The binder covered a patch on the DUF3081 domain-containing protein from Gammaproteobacteria where one face of a helix lies beside several strands and loops. The helix presents a leucine and a phenylalanine among serines and charged side chains, while the strands and loops add more aromatic surface.

Target sequence: MKNEIDSKFVLSVFEKMRQHGEKQEEKYVLGGLEAFTDFDGYTLFIEDALVKLRFGFHNQYDFEYAKEEHFEQFMKKMSAIDQNY

Starting minibinder, 70 residues: QHRHLTLENLTASEFLLYNFIASYAEEEYREMGLSEAQQRRRLKREMRDYFGEVFPKEDIDSLVDFLYSQ

A model of the two together, with the target as the first chain:
Amino acid sequence: MKNEIDSKFVLSVFEKMRQHGEKQEEKYVLGGLEAFTDFDGYTLFIEDALVKLRFGFHNQYDFEYAKEEHFEQFMKKMSAIDQNY
Amino acid sequence: QHRHLTLENLTASEFLLYNFIASYAEEEYREMGLSEAQQRRRLKREMRDYFGEVFPKEDIDSLVDFLYSQ
């Protein structure tokens, strides 16, 4: 998988979700996205209903989605949080 | 004023950033022959440059210092 997302962008979105989002149990909700970590805190998940981003150590990441249009909409939500907060 | 850091008082974002910083230092400085002081100074500069728009630079410095205090 090509590394098309840098860790600065992902962590920026997550920090903004932590600061400005609604905390629901173990996740943060903002801008149509949810974010949470695994049990030990080493893996970050950011997702909507159709797309899941998993981000881990060493800038390893993975996306799960069925259609490119879902991915595009997901990335717009990410960018909106990064730009607007 | 730097916060006194423990693993238990890091926010989720700080913990993820800390792990990134630790992995970066291990991979980039392995076999370079740098002293701890040289590594700490370079890592602070590089992490401020990369993350300074997202996290306060004082917090980045504190995480680097925390890494080398472990």

All structures and binding effects described here came from computation, not measurement. In the starting model, the binder's first helix ran across target L11, F14, E15, Y42 and F57, and its second helix lay against target S7, K8, L11 and S12. Each variant made one change to the parent sequence, meaning the best binder design up to that point.

## Variant 1, position 13

Changing S to Y at position 13 made predicted binding much weaker. This serine in the first helix had rested against target F14 and E15 and formed a hydrogen bond to E15. The variant could not be placed reliably on the target, possibly because tyrosine was too bulky to keep that close polar contact.

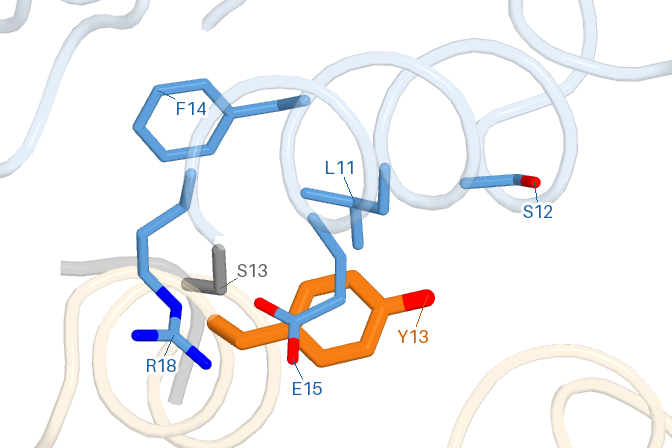
S (gray) to Y (orange) at position 13, overlaid on the parent's pose, with target F14, E15 and R18 in blue. Only one of the repeated predictions is pictured each time, with dashes for its possible hydrogen bonds; only those that persist from model to model count as bonds in the text.

## Variant 2, position 16

With L to F at position 16, the design was a poorer predicted binder. The leucine had reached from the first helix into a hydrophobic cluster of target L11, F14, Y42 and L44. No dependable binding arrangement emerged, suggesting that this parent sequence did not readily accommodate the larger ring.

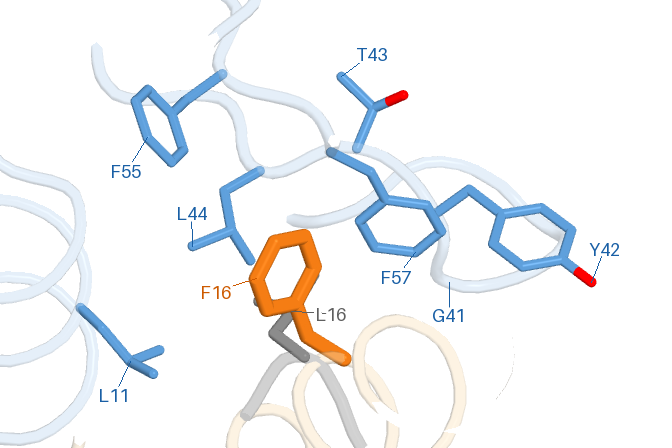
L to F at position 16, with target L11, Y42, L44 and F57.

## Variant 3, position 16

The predicted effect of L to K at position 16 was strongly negative. The model did not settle on a complex, but lysine would have brought a charge among target L11, F14, Y42 and L44. Burying a charge without a partner is generally costly.

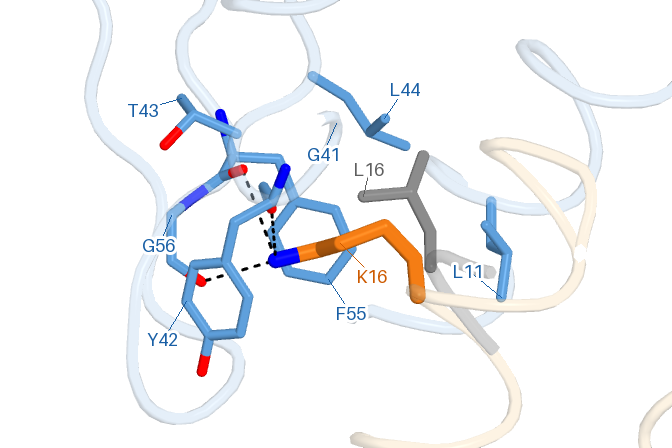
L to K at position 16, with target L11, Y42 and L44.

## Variant 4, position 50

Y to E at position 50 left predicted binding about the same. Both side chains lay against target K8 from the second helix. Elsewhere, binder E53 lost its salt bridge to K8, and binder E27 lost its packing against target H58. The new glutamate may have offset these losses through its own attraction to the lysine. The change was not kept.

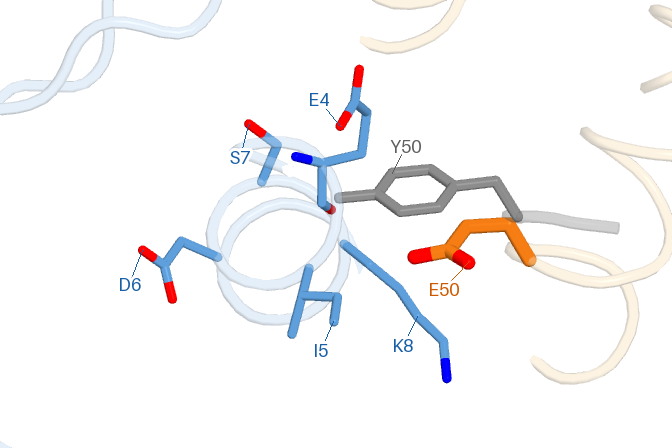
Y to E at position 50, with target D6, S7 and K8.

## Variant 5, position 54

The variant with V to L at position 54 was far inferior by the score. The valine, at the end of the second helix, had sat against target S12. Leucine's extra reach may have crowded that spot, although the modelled complex was too uncertain to confirm a clash.

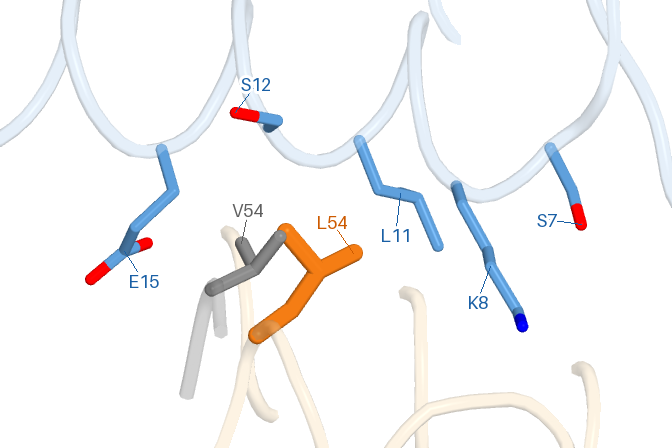
V to L at position 54, with target K8, L11 and S12.

## Variant 6, position 16

After L to I at position 16, the design was expected to be a weaker binder. Its placement was uncertain, whereas leucine had fitted among target L11, F14, Y42 and L44. Isoleucine is the same size but branches nearer the backbone, so shape probably mattered as well as hydrophobicity.

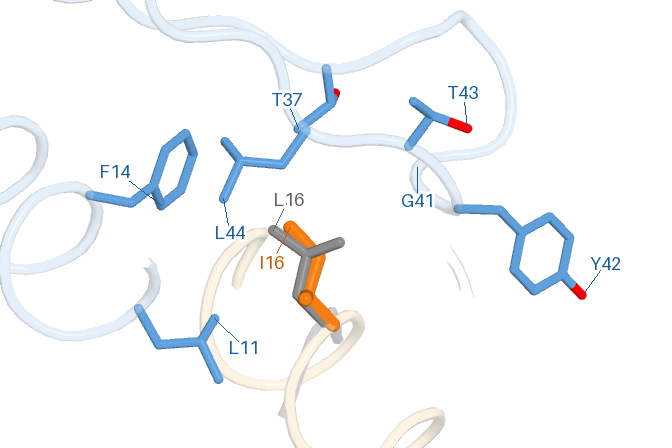
L to I at position 16, with target L11, F14, Y42 and L44.

## Variant 7, position 19

N to W at position 19 gave a much poorer predicted binder. The asparagine, in the first helix, had lain against target Y42 and F57. Aromatic neighbours can suit tryptophan, but no convincing complex formed, perhaps because there was too little room for its double ring.

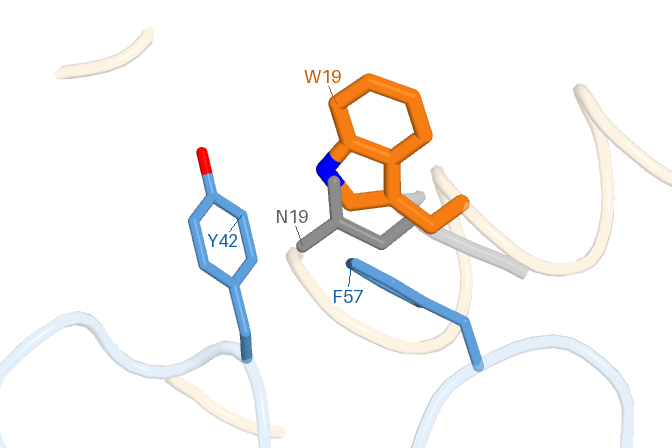
N to W at position 19, with target Y42 and F57.

## Variant 8, position 23

For S to H at position 23, the predicted effect was roughly neutral. The serine in the first helix had only grazed target F57 and H58, while histidine made fuller contact with both. The contacts did not explain why this brought no gain, and the parent sequence kept its serine.

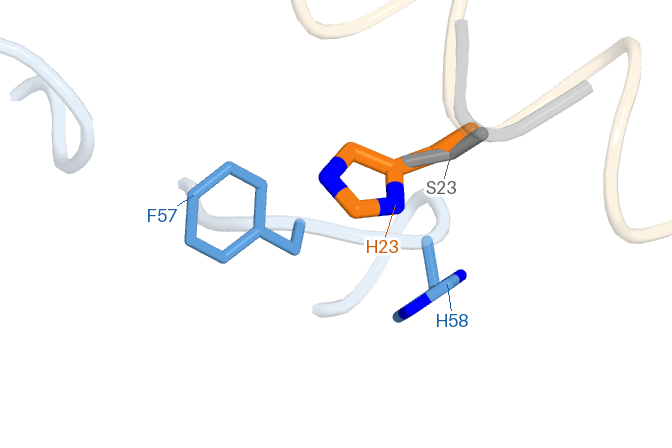
S to H at position 23, with target F57 and H58.

## Variant 9, position 11

Predicted binding was far weaker with T to D at position 11. The threonine, in the loop before the first helix, had leaned on target R18. Aspartate can pair with arginine, yet the variant had no well-defined position on the target. Threonine's branched shape may have mattered more than an opposite charge.

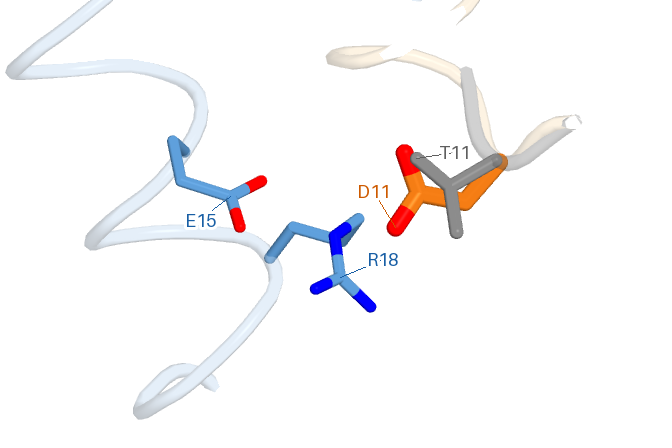
T to D at position 11, overlaid on the parent's pose, with target E15 and R18.

## Variant 10, position 55

F to G at position 55 had a large negative predicted effect. From the loop after the second helix, the binder's phenylalanine had covered target E15. Glycine removed that side chain and probably loosened the loop, either of which could explain why no reliable complex was found.

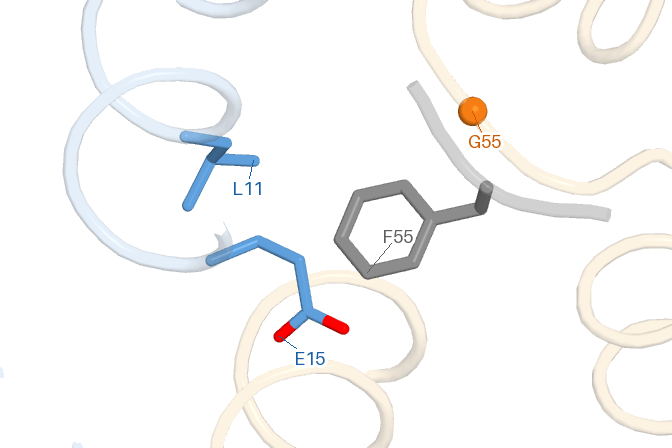
F to G at position 55, overlaid on the parent's pose, with target L11 and E15.

## Variant 11, position 12

A to D at position 12 produced a better predicted binder. Alanine, at the start of the first helix, had touched target F14. Aspartate kept that contact and added a hydrogen bond to target Y28, a plausible source of the gain, since a carboxylate is a good acceptor for a tyrosine hydroxyl. Binder F20 also gained contact with target F57, while binder L16 lost contact with target Y42. This variant became the parent sequence.

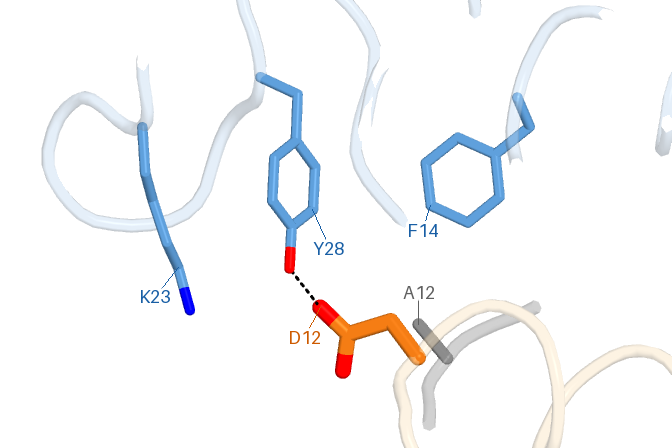
A to D at position 12, with target F14, K23 and Y28.

## Variant 12, position 20

With F to T at position 20, the design was expected to be a much weaker binder. The ring had extended from the first helix to target S7 and F57. Threonine was probably too short to span them, and the model gave no trustworthy placement.

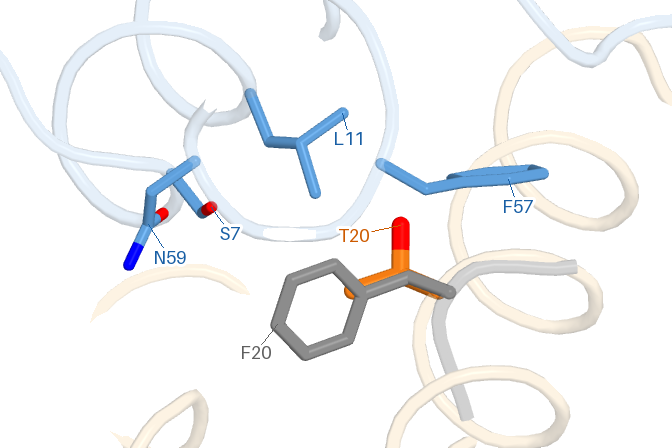
F to T at position 20, overlaid on the parent's pose, with target S7, L11 and F57.

## Variant 13, position 17

L to N at position 17 was greatly inferior by the score. The leucine had only brushed target L11, so direct contact hardly explained the result or the lack of a clear bound arrangement. Asparagine is polar and a poor helix former, and it may have unsettled the binder's first helix.

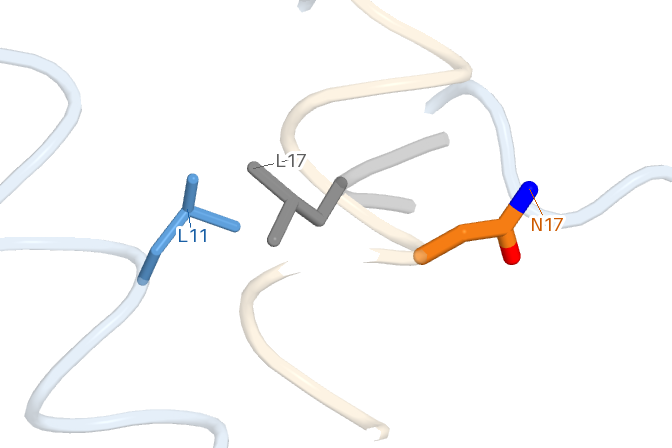
L to N at position 17, with target L11.

## Variant 14, position 13

S to Y at position 13, now alongside binder D12, again made predicted binding much weaker. Serine's close fit against target F14 and E15, including the hydrogen bond to E15, gave way to an uncertain complex. The site appeared too tight for tyrosine in either parent sequence.

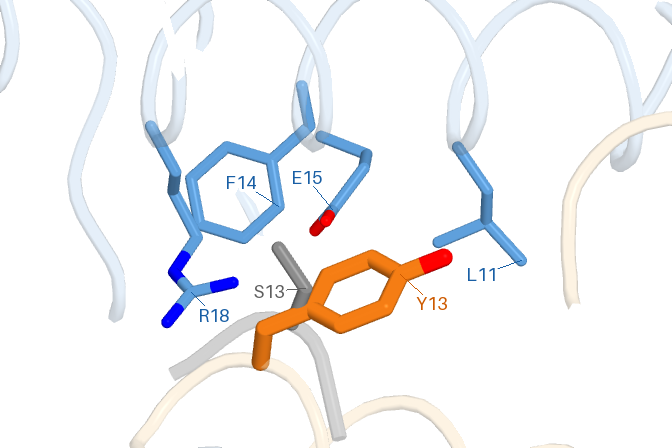
S to Y at position 13, with target L11, F14, E15 and R18.

## Variant 15, position 16

L to F at position 16, now alongside binder D12, had a strongly positive predicted effect. In this parent sequence, leucine had touched target L11, F14, T37 and L44. Phenylalanine kept L11 and L44 and exchanged the others for target Y42, T43, G56 and F57, placing its ring among aromatic neighbours. Binder D12, L17 and Y50 gained contacts with target T37, L11 and S7 respectively, while binder S13 lost contact with target F14.

The same change had been unfavorable in variant 2, and the two backgrounds differed only at position 12. The aspartate may have seated the helix in a way that let the ring fit. The new parent sequence carried both D12 and F16.

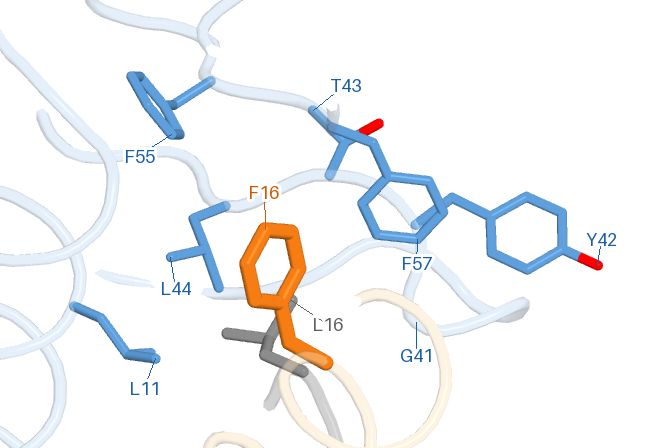
L to F at position 16, with target L11, Y42, T43, L44 and F57.

## Variant 16, position 20

F to Y at position 20 was about level with the parent sequence by the score. Tyrosine met target S7 and F57 just as phenylalanine had, suggesting that the ring did the work and the hydroxyl added little. Phenylalanine was retained.

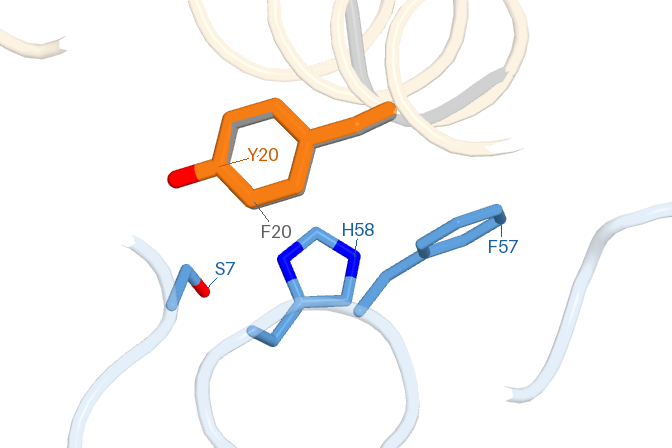
F to Y at position 20, with target S7, F57 and H58.

## Variant 17, position 13

S to E at position 13 yielded a far poorer predicted binder. Serine had touched target E15 and formed a hydrogen bond with it, whereas the variant could not be positioned with confidence. Glutamate would have set a longer, negative side chain beside that acidic residue, probably adding repulsion to crowding.

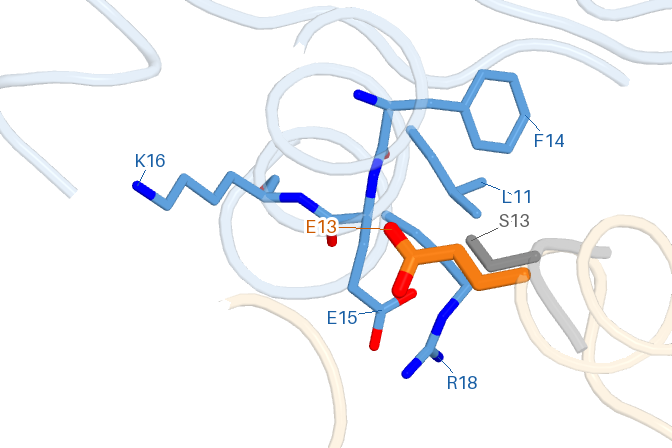
S to E at position 13, overlaid on the parent's pose, with target F14, E15 and R18.

## Variant 18, position 15

Following F to Y at position 15, predicted binding was much weaker. The phenylalanine in the first helix had lain over target loop residues D40 and G41, while tyrosine lay over G41 and Y42. Binder N19 lost its hydrogen bonds to the backbone of target D40 and G41, and binder F16 lost contact with target T43. A new contact from binder F16 to target F55 and a hydrogen bond from binder Y50 to target D6 apparently did not compensate. The added hydroxyl seemed to disturb the fit along the target loop.

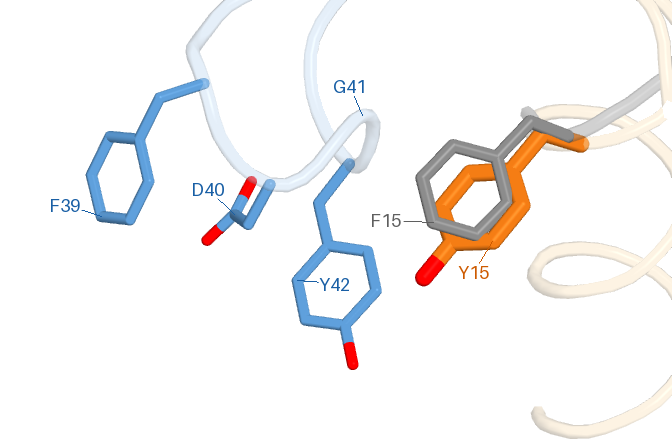
F to Y at position 15, with target F39, D40, G41 and Y42.

## Variant 19, position 17

With L to F at position 17, the design was expected to be a stronger binder. Both side chains touched target L11, but binder V54 now reached it too, and binder E27 and Y50 gained hydrogen bonds to target H58 and D6 respectively. Binder D12, Y50 and E53 lost packing against target T37, S7 and K8 respectively. The larger hydrophobic side chain may have filled the space around L11 more fully and adjusted how both helices sat. The change was kept.

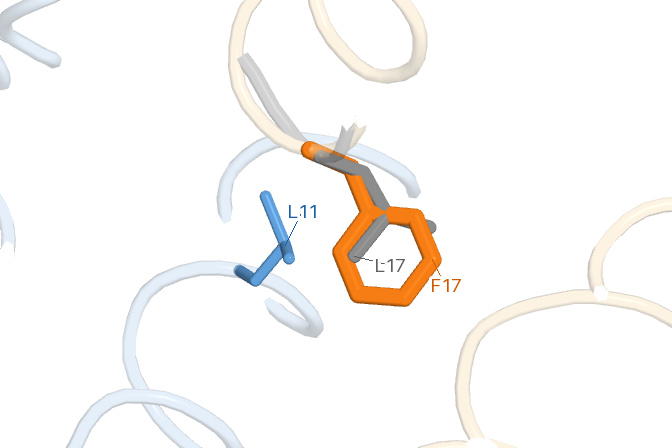
L to F at position 17, with target L11.

## The resulting design

Variant 19 was the best overall and a far better predicted binder than the start, with a confidently modelled interface. It combined A to D at position 12, L to F at position 16 and L to F at position 17.

Final sequence: QHRHLTLENLTDSEFFFYNFIASYAEEEYREMGLSEAQQRRRLKREMRDYFGEVFPKEDIDSLVDFLYSQ

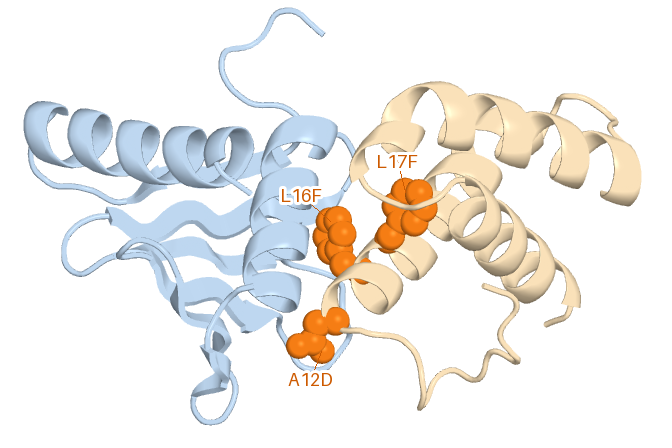
The whole final complex, with the target in pale blue, the binder in pale orange and the side chains that differ from the start as orange spheres.

## What the predictions favored

The predictions favored a hydrophobic centre around target L11, which binder F16, F17, F51, V54 and F55 all touched in the final model. Phenylalanine was best at position 17 and, when accompanied by D12, at position 16. Binder position 20 accepted either F or Y against target S7 and F57. Around this centre, the favored polar residues were compact: binder D12 bonded to target Y28, binder S13 to target E15, and binder N19 to the backbone of target D40 and G41, where binder F15 also rested. Positions 23 and 50 each tolerated the one alternative tried.

In the binder, the predictions disfavored larger side chains at positions 13, 19 and 54, aspartate at 11, tyrosine at 15, lysine or isoleucine at 16, asparagine at 17, and loss of the ring at 20 or 55. Phenylalanine at 16 was also disfavored while position 12 was alanine, so the predictions supported keeping D12 and F16 as a pair.